# Designing a minibinder for Hfq, mutant by mutant

Our target was the RNA-binding protein Hfq.

Target sequence: MAERSQNLQDLFLNSVRKSKNPLTIFLINGVKLTGVVTSFDNFCVLLRRDGHSQLVYKHAISTIMPSQPVQMFDGEESQGA

Starting binder sequence: SEEEELSEEEFEEIRREAERKIREFFEELRRNRESGEPPPVTIEFPAEPVSERVEKLILELFREGYEEYLRELQ

Computed backbone of the complex, before any changes:
């Protein structure tokens, strides 16, 4: 259950990182950050903004909004065979 | 040639600074939890740590700090 939730988050973050899809991160303190994800793990996200790197603590994230549509479920049917 | 390689000495300097910032983050997190103030939300690093190696180091140090923080709560 929790592992499936984590897998979806990982798929999303990997997709936006690989595509360099800009995103907006809404923090629990009302702050909004815009940038490109360069790396992440289970605990935090590294966001590149205006030549700065910012580590964002995942527990402080309220919502993440990509600038462009994100394809998260594409790989399940690849060869179908 | 300056973009080519990060010396081990330069990398270790970055490690020390990252360790310091991350330690301060979790110290503040603990203090704010006890006082009821809002938790810290981000840590800023200067633009110079742009390499993949530095990014992986920062993530690893943060994870280690978080795991230690959790053990202290137990």
């Amino acid at each position: 259950m929790a592992e499936r939730s984590q897998n979806l988050q990982d798929l999303f973050l990997n997709s936006v990182r690989k595509s360099k899809n800009p995103l907006t991160i809404f923090l629990i303190n009302g702050v909004k950050l815009t940038g490109v994800v360069t790396s992440f793990d289970n605990f935090c996200v590294l966001l590149r903004r205006d030549g700065h790197s910012q580590l964002v603590y995942k527990h402080a994230i309220s919502t993440i909004m990509p600038s462009q549509p994100v394809q998260m479920f594409d790989g399940e049917e690849s060869q179908g065979a | 040639s300056e973009e080519e390689e990060l010396s081990e000495e330069e990398f270790e300097e970055i490690r020390r600074e990252a360790e310091r910032k991350i330690r301060e983050f979790f110290e503040e997190l603990r203090r704010n939890r006890e006082s009821g103030e809002p938790p810290p939300v981000t840590i800023e690093f200067p633009a110079e740590p742009v390499s993949e190696r530095v990014e992986k180091l920062i993530l690893e140090l943060f994870r280690e700090g978080y795991e230690e923080y959790l053990r202290e709560l137990q």

Every structure and outcome here came from computational prediction, judged at the interface, and none was measured.

## 1. Tyr66Ala

We began in the binder's second helix, where Tyr66 lay against the target's Phe43 and Tyr57. The mutation cut it back to alanine.

This mutant ranked far higher than the starting design and became the incumbent, the design to beat. Ala66 kept the contact with target Phe43 and gave up Tyr57, while the binder's Glu67 and Leu70 now reached Phe43 too. Probably the bulky ring had kept the helix from settling against the target.

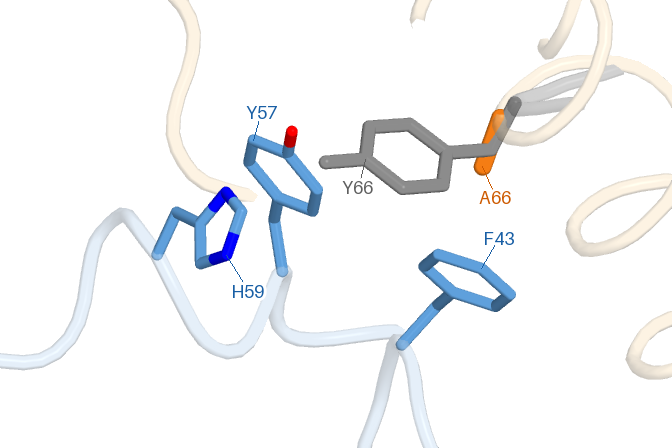
Tyr66Ala, with the old side chain in gray, the new one in orange, and target Phe43, Tyr57 and His59 in blue. Only one of the repeated predictions is pictured each time, with dashes for its possible hydrogen bonds; the description keeps to bonds found in a majority of the models.

## 2. Val50Ala

Next, Val50, a binder loop residue resting on the target's Ser53, became alanine.

The ranking hardly moved, and the incumbent stayed. Ala50 only grazed target Arg48, but the binder's Ala47 gained a backbone hydrogen bond to target Gly51 and packed against Gly51 and His52. The loop seemed to have traded one set of contacts for another of similar worth.

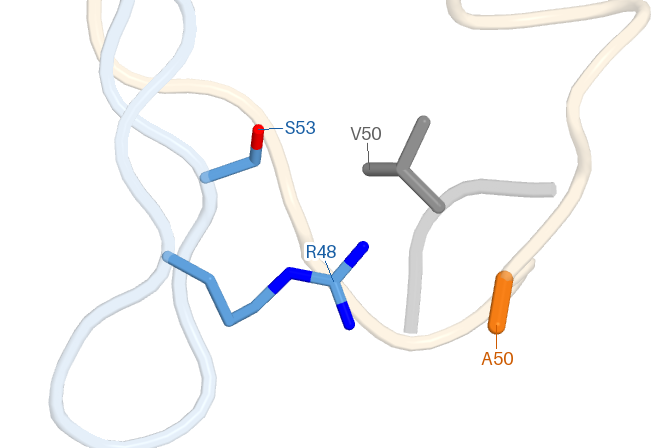
Val50Ala beside the target's Arg48 and Ser53.

## 3. Ala66Glu

Back in the second helix, the binder's new Ala66, which touched target Phe43, was changed to glutamate.

The result was a much poorer predicted binder. Glu66 still met Phe43, but the binder's Glu67 lost its packing there, as did Thr42 on target Gln54 and Val50 on target Ser53. With alanine well ahead of both tyrosine and glutamate, the likely lesson was that this spot had little room to spare.

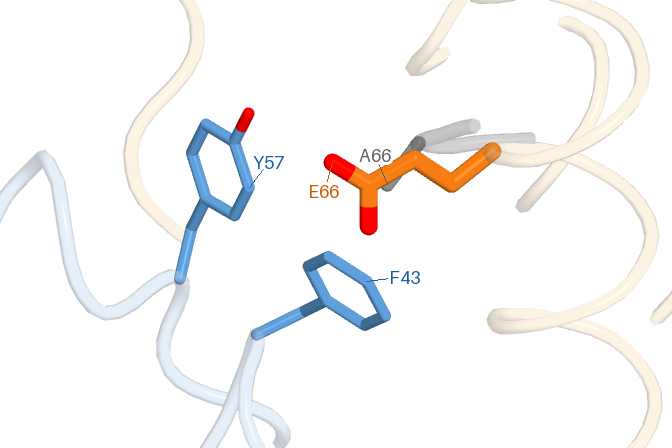
Ala66Glu with target residues Phe43 and Tyr57.

## 4. Thr42Asn

On the binder's strand, Thr42 hydrogen-bonded to the target's Gln54 and packed against Gln54 and Val56. Here it became asparagine.

This mutant ranked lower than the incumbent. Asn42 preserved the hydrogen bond, but its packing shifted to target Leu33. Threonine's branched side chain suits a strand and offers a methyl group as well as a hydroxyl, which may be why keeping the polar contact was not enough.

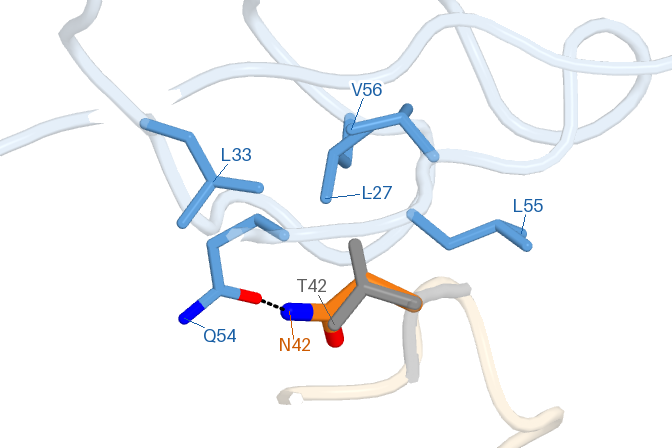
Thr42Asn among the target's Leu27, Leu33, Gln54, Leu55 and Val56.

## 5. Arg63Tyr

Arg63, on the binder's second helix, leaned on target Phe43. The mutation put a tyrosine there.

The design fell far below the incumbent, and the prediction could no longer place it reliably on Hfq, so there were no new contacts to read. Perhaps arginine's flexible chain could lie along Phe43 in a way that a rigid ring could not.

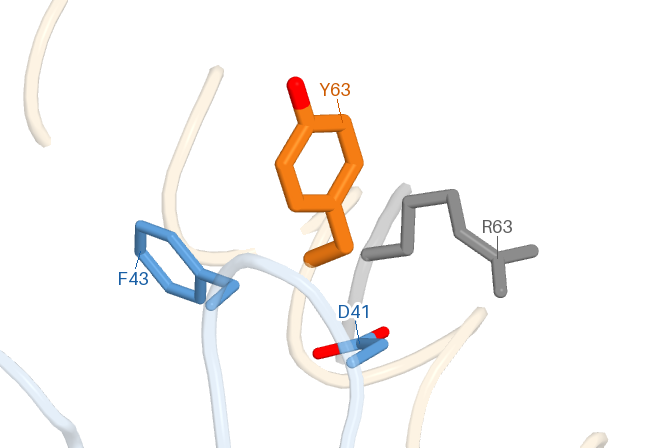
Arg63Tyr near Asp41 and Phe43 of the target.

## 6. Glu44Asp

The binder's strand residue Glu44 touched the target's His52 and hydrogen-bonded to it. Aspartate shortened the side chain by a carbon and kept the charge.

The two designs ranked about level, so the incumbent remained. Asp44 made its hydrogen bond to target Gln54 instead, suggesting that either polar partner could serve an acidic residue here.

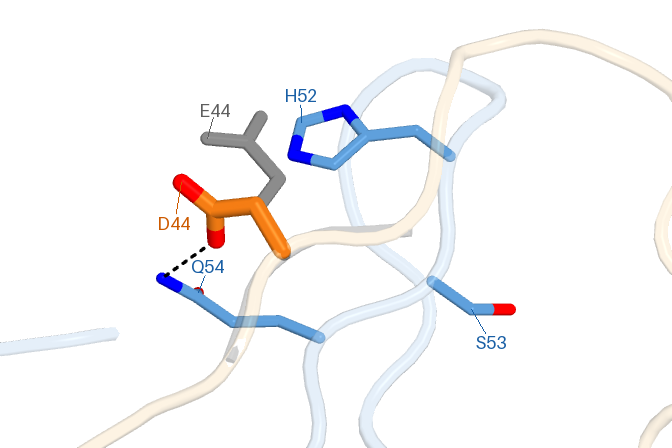
Glu44Asp alongside target His52, Ser53 and Gln54.

## 7. Phe62Trp

From the binder's second helix, Phe62 reached into a patch formed by the target's Phe43, Cys44, Leu55 and Tyr57. It was replaced with tryptophan.

This was a far poorer predicted binder, with no dependable position on the target. Both side chains are aromatic and suit a nonpolar surface, so the likely problem was fit: the double ring may have been too large for the space.

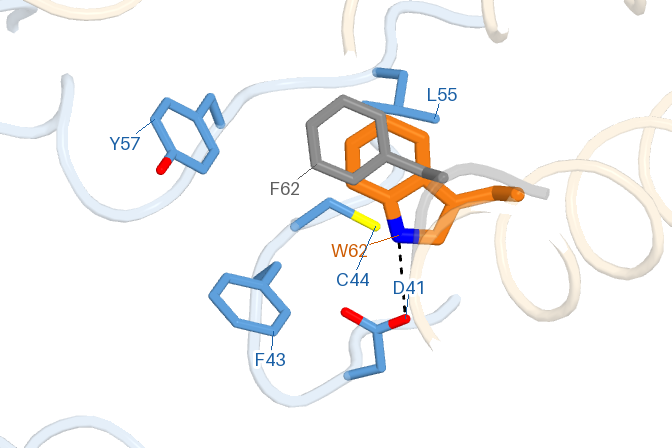
Phe62Trp with the target's Asp41, Phe43, Cys44, Leu55 and Tyr57.

## 8. Phe25Trp, Ile58Met and Leu59Asp

Three binder mutations came together: Phe25Trp in the first helix, and Ile58Met and Leu59Asp in the second. Phe25 had rested on target Tyr57, Ile58 had brushed target Leu46 and Leu55, and Leu59 had packed against that same Leu46.

The combination ranked much lower, and its docking was uncertain. Placing a charged aspartate against a leucine was one plausible cost, but none of these mutations was tried alone, so the blame could not be assigned.

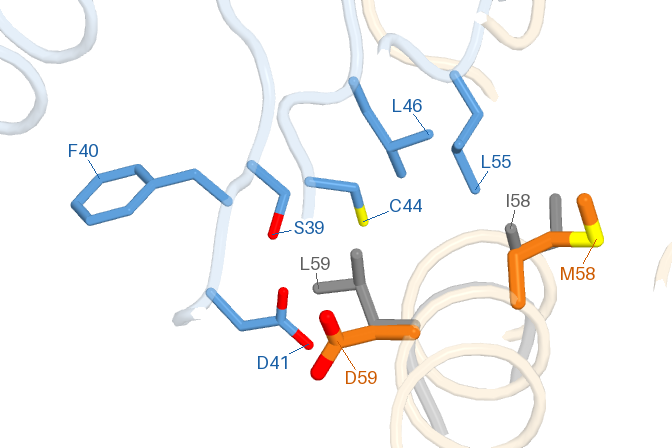
Leu59Asp and Ile58Met, laid onto the incumbent's pose, near target residues including Ser39, Phe40, Leu46 and Leu55.

## 9. Ile43Met

Ile43, in the binder's strand, paired with the target's Leu55 through a backbone hydrogen bond. This mutant carried methionine instead.

It landed far beneath the incumbent, and no convincing complex emerged. Methionine has the same backbone groups, so the hydrogen bond alone did not explain the drop. Isoleucine may have helped hold the strand in shape for pairing.

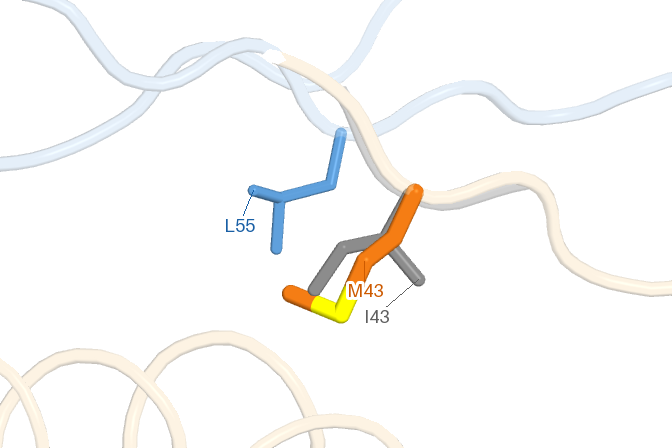
Ile43Met opposite target Leu55.

## 10. Ile43Val

The same binder residue, backbone-bonded to target Leu55, was then changed to valine, which keeps isoleucine's branching with one carbon fewer.

Valine also made a much poorer predicted binder. The backbone bond survived, although the neighboring Thr42 lost its hydrogen bond to target Gln54. That seemed a small change for so large a fall. Taken with methionine, it suggested that both the size and the shape of isoleucine mattered.

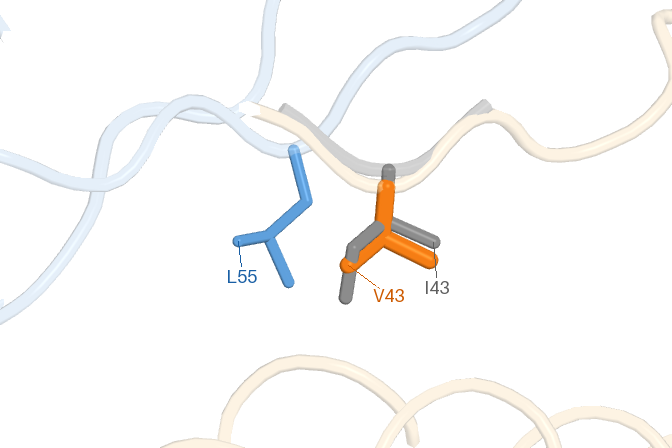
Ile43Val next to the target's Leu55.

## 11. Leu29Met, Ile43Tyr and Ala47Gln

This mutant combined Leu29Met in the binder's first helix, Ile43Tyr in its strand and Ala47Gln in the following loop. Leu29 had contacted target Tyr57, Ile43 had paired with target Leu55, and Ala47 had only skimmed target Gly51 and His52.

It ranked far lower and had no settled binding arrangement. Given the single mutants at position 43, losing isoleucine could have been enough, though the other changes may have contributed.

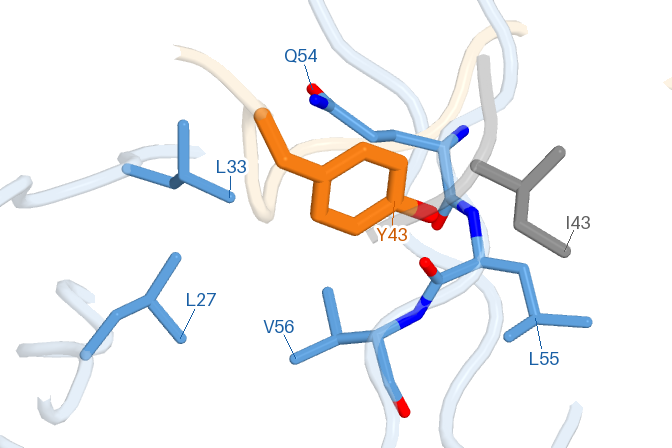
Ile43Tyr, superimposed on the incumbent's pose, with target Leu27, Leu33, Gln54, Leu55 and Val56.

## 12. Thr42Phe, Ile43Trp and Arg63Tyr

Here the binder received three aromatic residues, through Thr42Phe, Ile43Trp and Arg63Tyr. On the target, Thr42 had engaged Gln54 and Val56, Ile43 the backbone of Leu55, and Arg63 Phe43.

Predicted binding was much poorer, and the binder could not be positioned with any certainty. Arg63Tyr had done as much alone, and position 43 had already proved sensitive, so we learned little about phenylalanine at 42.

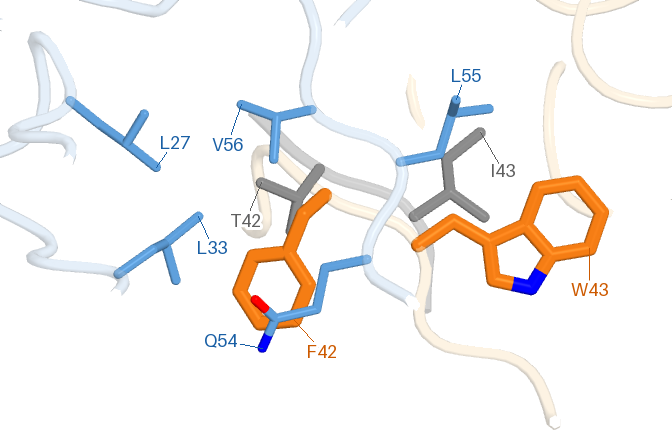
Thr42Phe and Ile43Trp amid the target's Leu27, Leu33, Gln54, Leu55 and Val56.

## 13. Val41Thr, Val50Ala and Glu67Leu

Two binder loop mutations, Val41Thr and Val50Ala, came with Glu67Leu in the second helix. Val41 had touched the target's Leu27, Asn29 and Ala60 and bonded to the backbone of Tyr57. Val50 had rested on target Ser53, and Glu67 on target Phe43.

This mutant ranked higher and became the incumbent, carrying all three mutations forward. Thr41 kept valine's contacts except for Asn29, Leu67 lay against Phe43, and Ala50 lightly touched target Arg48. The binder's Ala47 again gained its backbone bond to target Gly51 and its packing on Gly51 and His52.

Leucine plausibly suited an aromatic neighbor better than glutamate had. Val50Ala alone had been neutral, so the gain probably involved at least one of the other mutations, but neither was isolated.

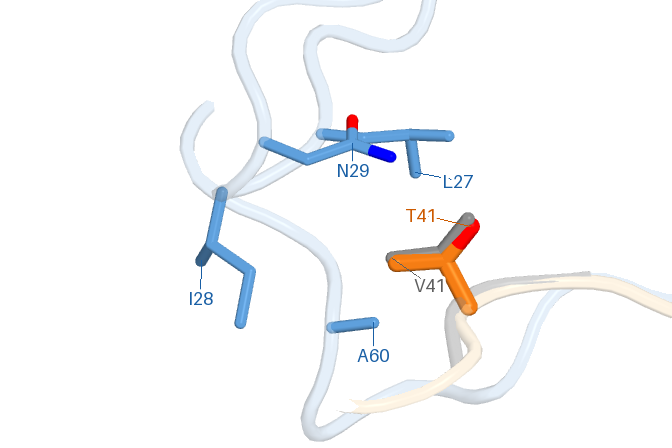
Val41Thr with target Leu27, Ile28, Asn29 and Ala60.

## 14. Phe62Met

In the new incumbent, the binder's Phe62 still sat among target Phe43, Cys44, Leu55 and Tyr57. This time it became methionine.

The ranking dropped sharply. Met62 reached Cys44, Leu55 and Tyr57 but missed Phe43. Elsewhere, the binder's Ile58 gained packing on Leu55, and Thr42 lost its packing on target Gln54. A flexible nonpolar chain apparently could not fill the site as the flat phenyl ring had.

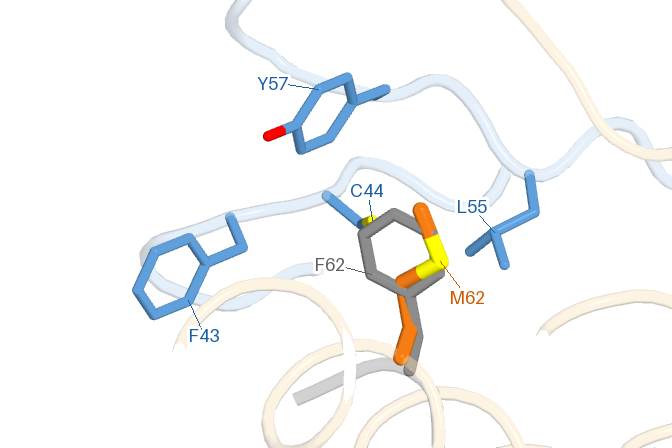
Phe62Met against the target's Phe43, Cys44, Leu55 and Tyr57.

## 15. Tyr69Phe

Farther along the binder's second helix, Tyr69 made only glancing contact with target Tyr57. Changing it to phenylalanine removed its hydroxyl.

The mutant was about as good a predicted binder as the incumbent, which kept its place. Phe69 had no consistent contact with Hfq, so the hydroxyl had probably contributed little.

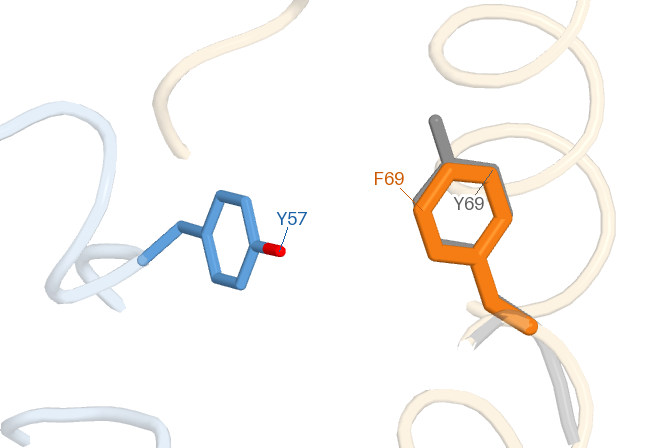
Tyr69Phe near target Tyr57.

## 16. Ala47Trp, Ala50Val and Phe62Ile

The binder's loop took Ala47Trp and the reversion Ala50Val, while its second helix took Phe62Ile. Ala47 had bonded to target Gly51 and packed against it and His52, and Ala50 had grazed target Arg48. Phe62 had occupied the target's Phe43, Cys44, Leu55 and Tyr57 patch.

Together they ranked far lower, leaving no trustworthy pose. The earlier substitutions at 62 made the missing phenylalanine a likely cause, although tryptophan could also have crowded the loop.

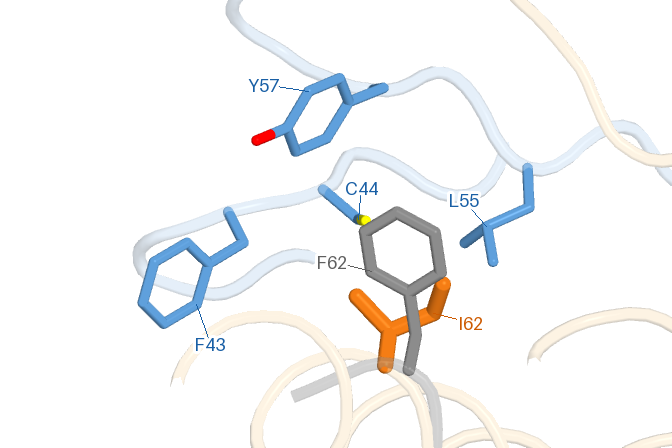
Phe62Ile with target Phe43, Cys44, Leu55 and Tyr57.

## 17. Ser35Gly

Ser35, in the binder's first helix, had no lasting contact with the target. It was changed to glycine.

The ranking was essentially unchanged, and the mutation was not kept. Gly35 also stayed clear of Hfq, while the binder's Pro39 picked up a contact with target Ile28. Added flexibility may have let the nearby loop shift, to no evident benefit.

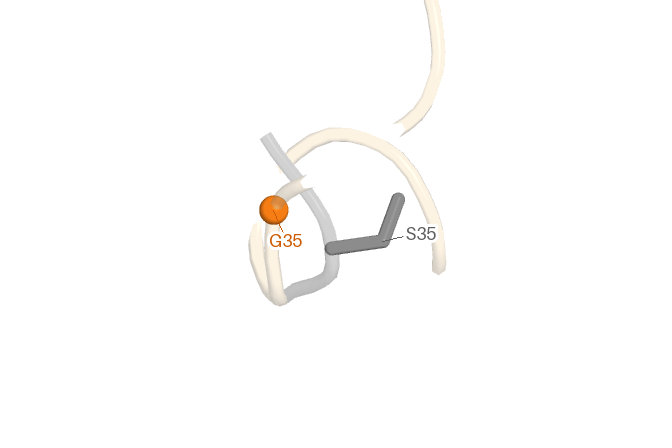
Ser35Gly, with no target residue close enough to be drawn.

## 18. Phe45Ile

The binder's strand residue Phe45 made a backbone hydrogen bond with target Ser53 and packed against target Leu55. Isoleucine took its place.

That gave a poorer predicted binder. Ile45 held the backbone bond but packed against Ser53 instead of Leu55. The binder's Thr42 also lost its hold on target Gln54, and Ala47 its bond to target Gly51. The ring's reach to Leu55 may have steadied the whole strand.

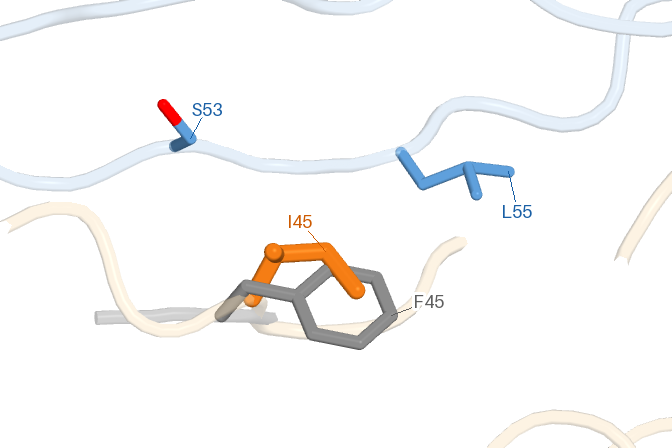
Phe45Ile beside the target's Ser53 and Leu55.

## 19. Glu12Arg, Glu37Gly and Leu70Glu

This mutant joined Glu12Arg in the binder's first helix, Glu37Gly in a loop and Leu70Glu in the second helix. Neither original glutamate had a regular partner on Hfq, whereas Leu70 touched target Phe43.

It ranked about even with the incumbent and did not replace it. Glu70 still met Phe43, and added packing on target His59 and a hydrogen bond to target Tyr57. Those gains may have been offset by the cost of partly burying a charge, or by the accompanying mutations.

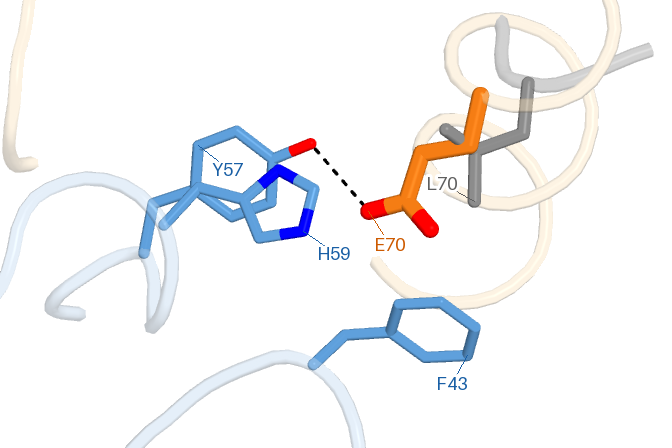
Leu70Glu with the target's Phe43, Tyr57 and His59.

## What the predictions favored

The best design overall was mutant 13, which carried Val41Thr, Val50Ala, Tyr66Ala and Glu67Leu. It ranked far higher than the starting design, and its interface was predicted with confidence.

Final binder sequence: SEEEELSEEEFEEIRREAERKIREFFEELRRNRESGEPPPTTIEFPAEPASERVEKLILELFREGALEYLRELQ

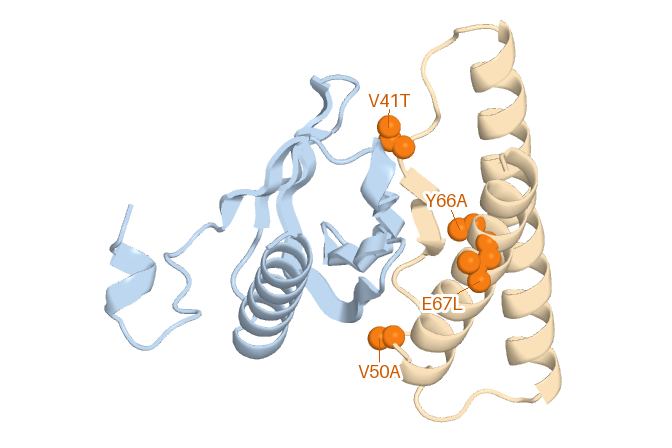
The final complex, with Hfq in pale blue, the binder in pale orange, and side chains that differ from the start as orange spheres.

So what did Hfq want from a binder? First, the predictions favored a strand paired with the target's own, with backbone bonds from binder Thr41, Ile43, Phe45 and Ala47 to target Tyr57, Leu55, Ser53 and Gly51, respectively. Side chains still mattered along that strand. The preferred ones were threonine at 42, phenylalanine at 45 and, above all, isoleucine at 43, while either acidic residue served at 44.

Second, they favored closely fitted, mostly nonpolar packing around the target's Phe43, Leu55 and Tyr57. On the binder, that meant phenylalanine at 62, arginine over tyrosine at 63, and a small alanine at 66, with Leu67 and Leu70 also meeting Phe43. The binder's Phe25 and Leu29 covered target Tyr57, Leu59 met target Leu46, and Glu55 made a hydrogen bond to target Thr38 and a salt bridge to target Arg48, though none of these last four positions was tested alone.

The changes to avoid were larger residues at binder position 66, tyrosine at 63, and even conservative replacements of Ile43 or Phe62. Peripheral positions such as 35 and 69 tolerated the changes tried, and extra contacts did not by themselves make a better predicted binder.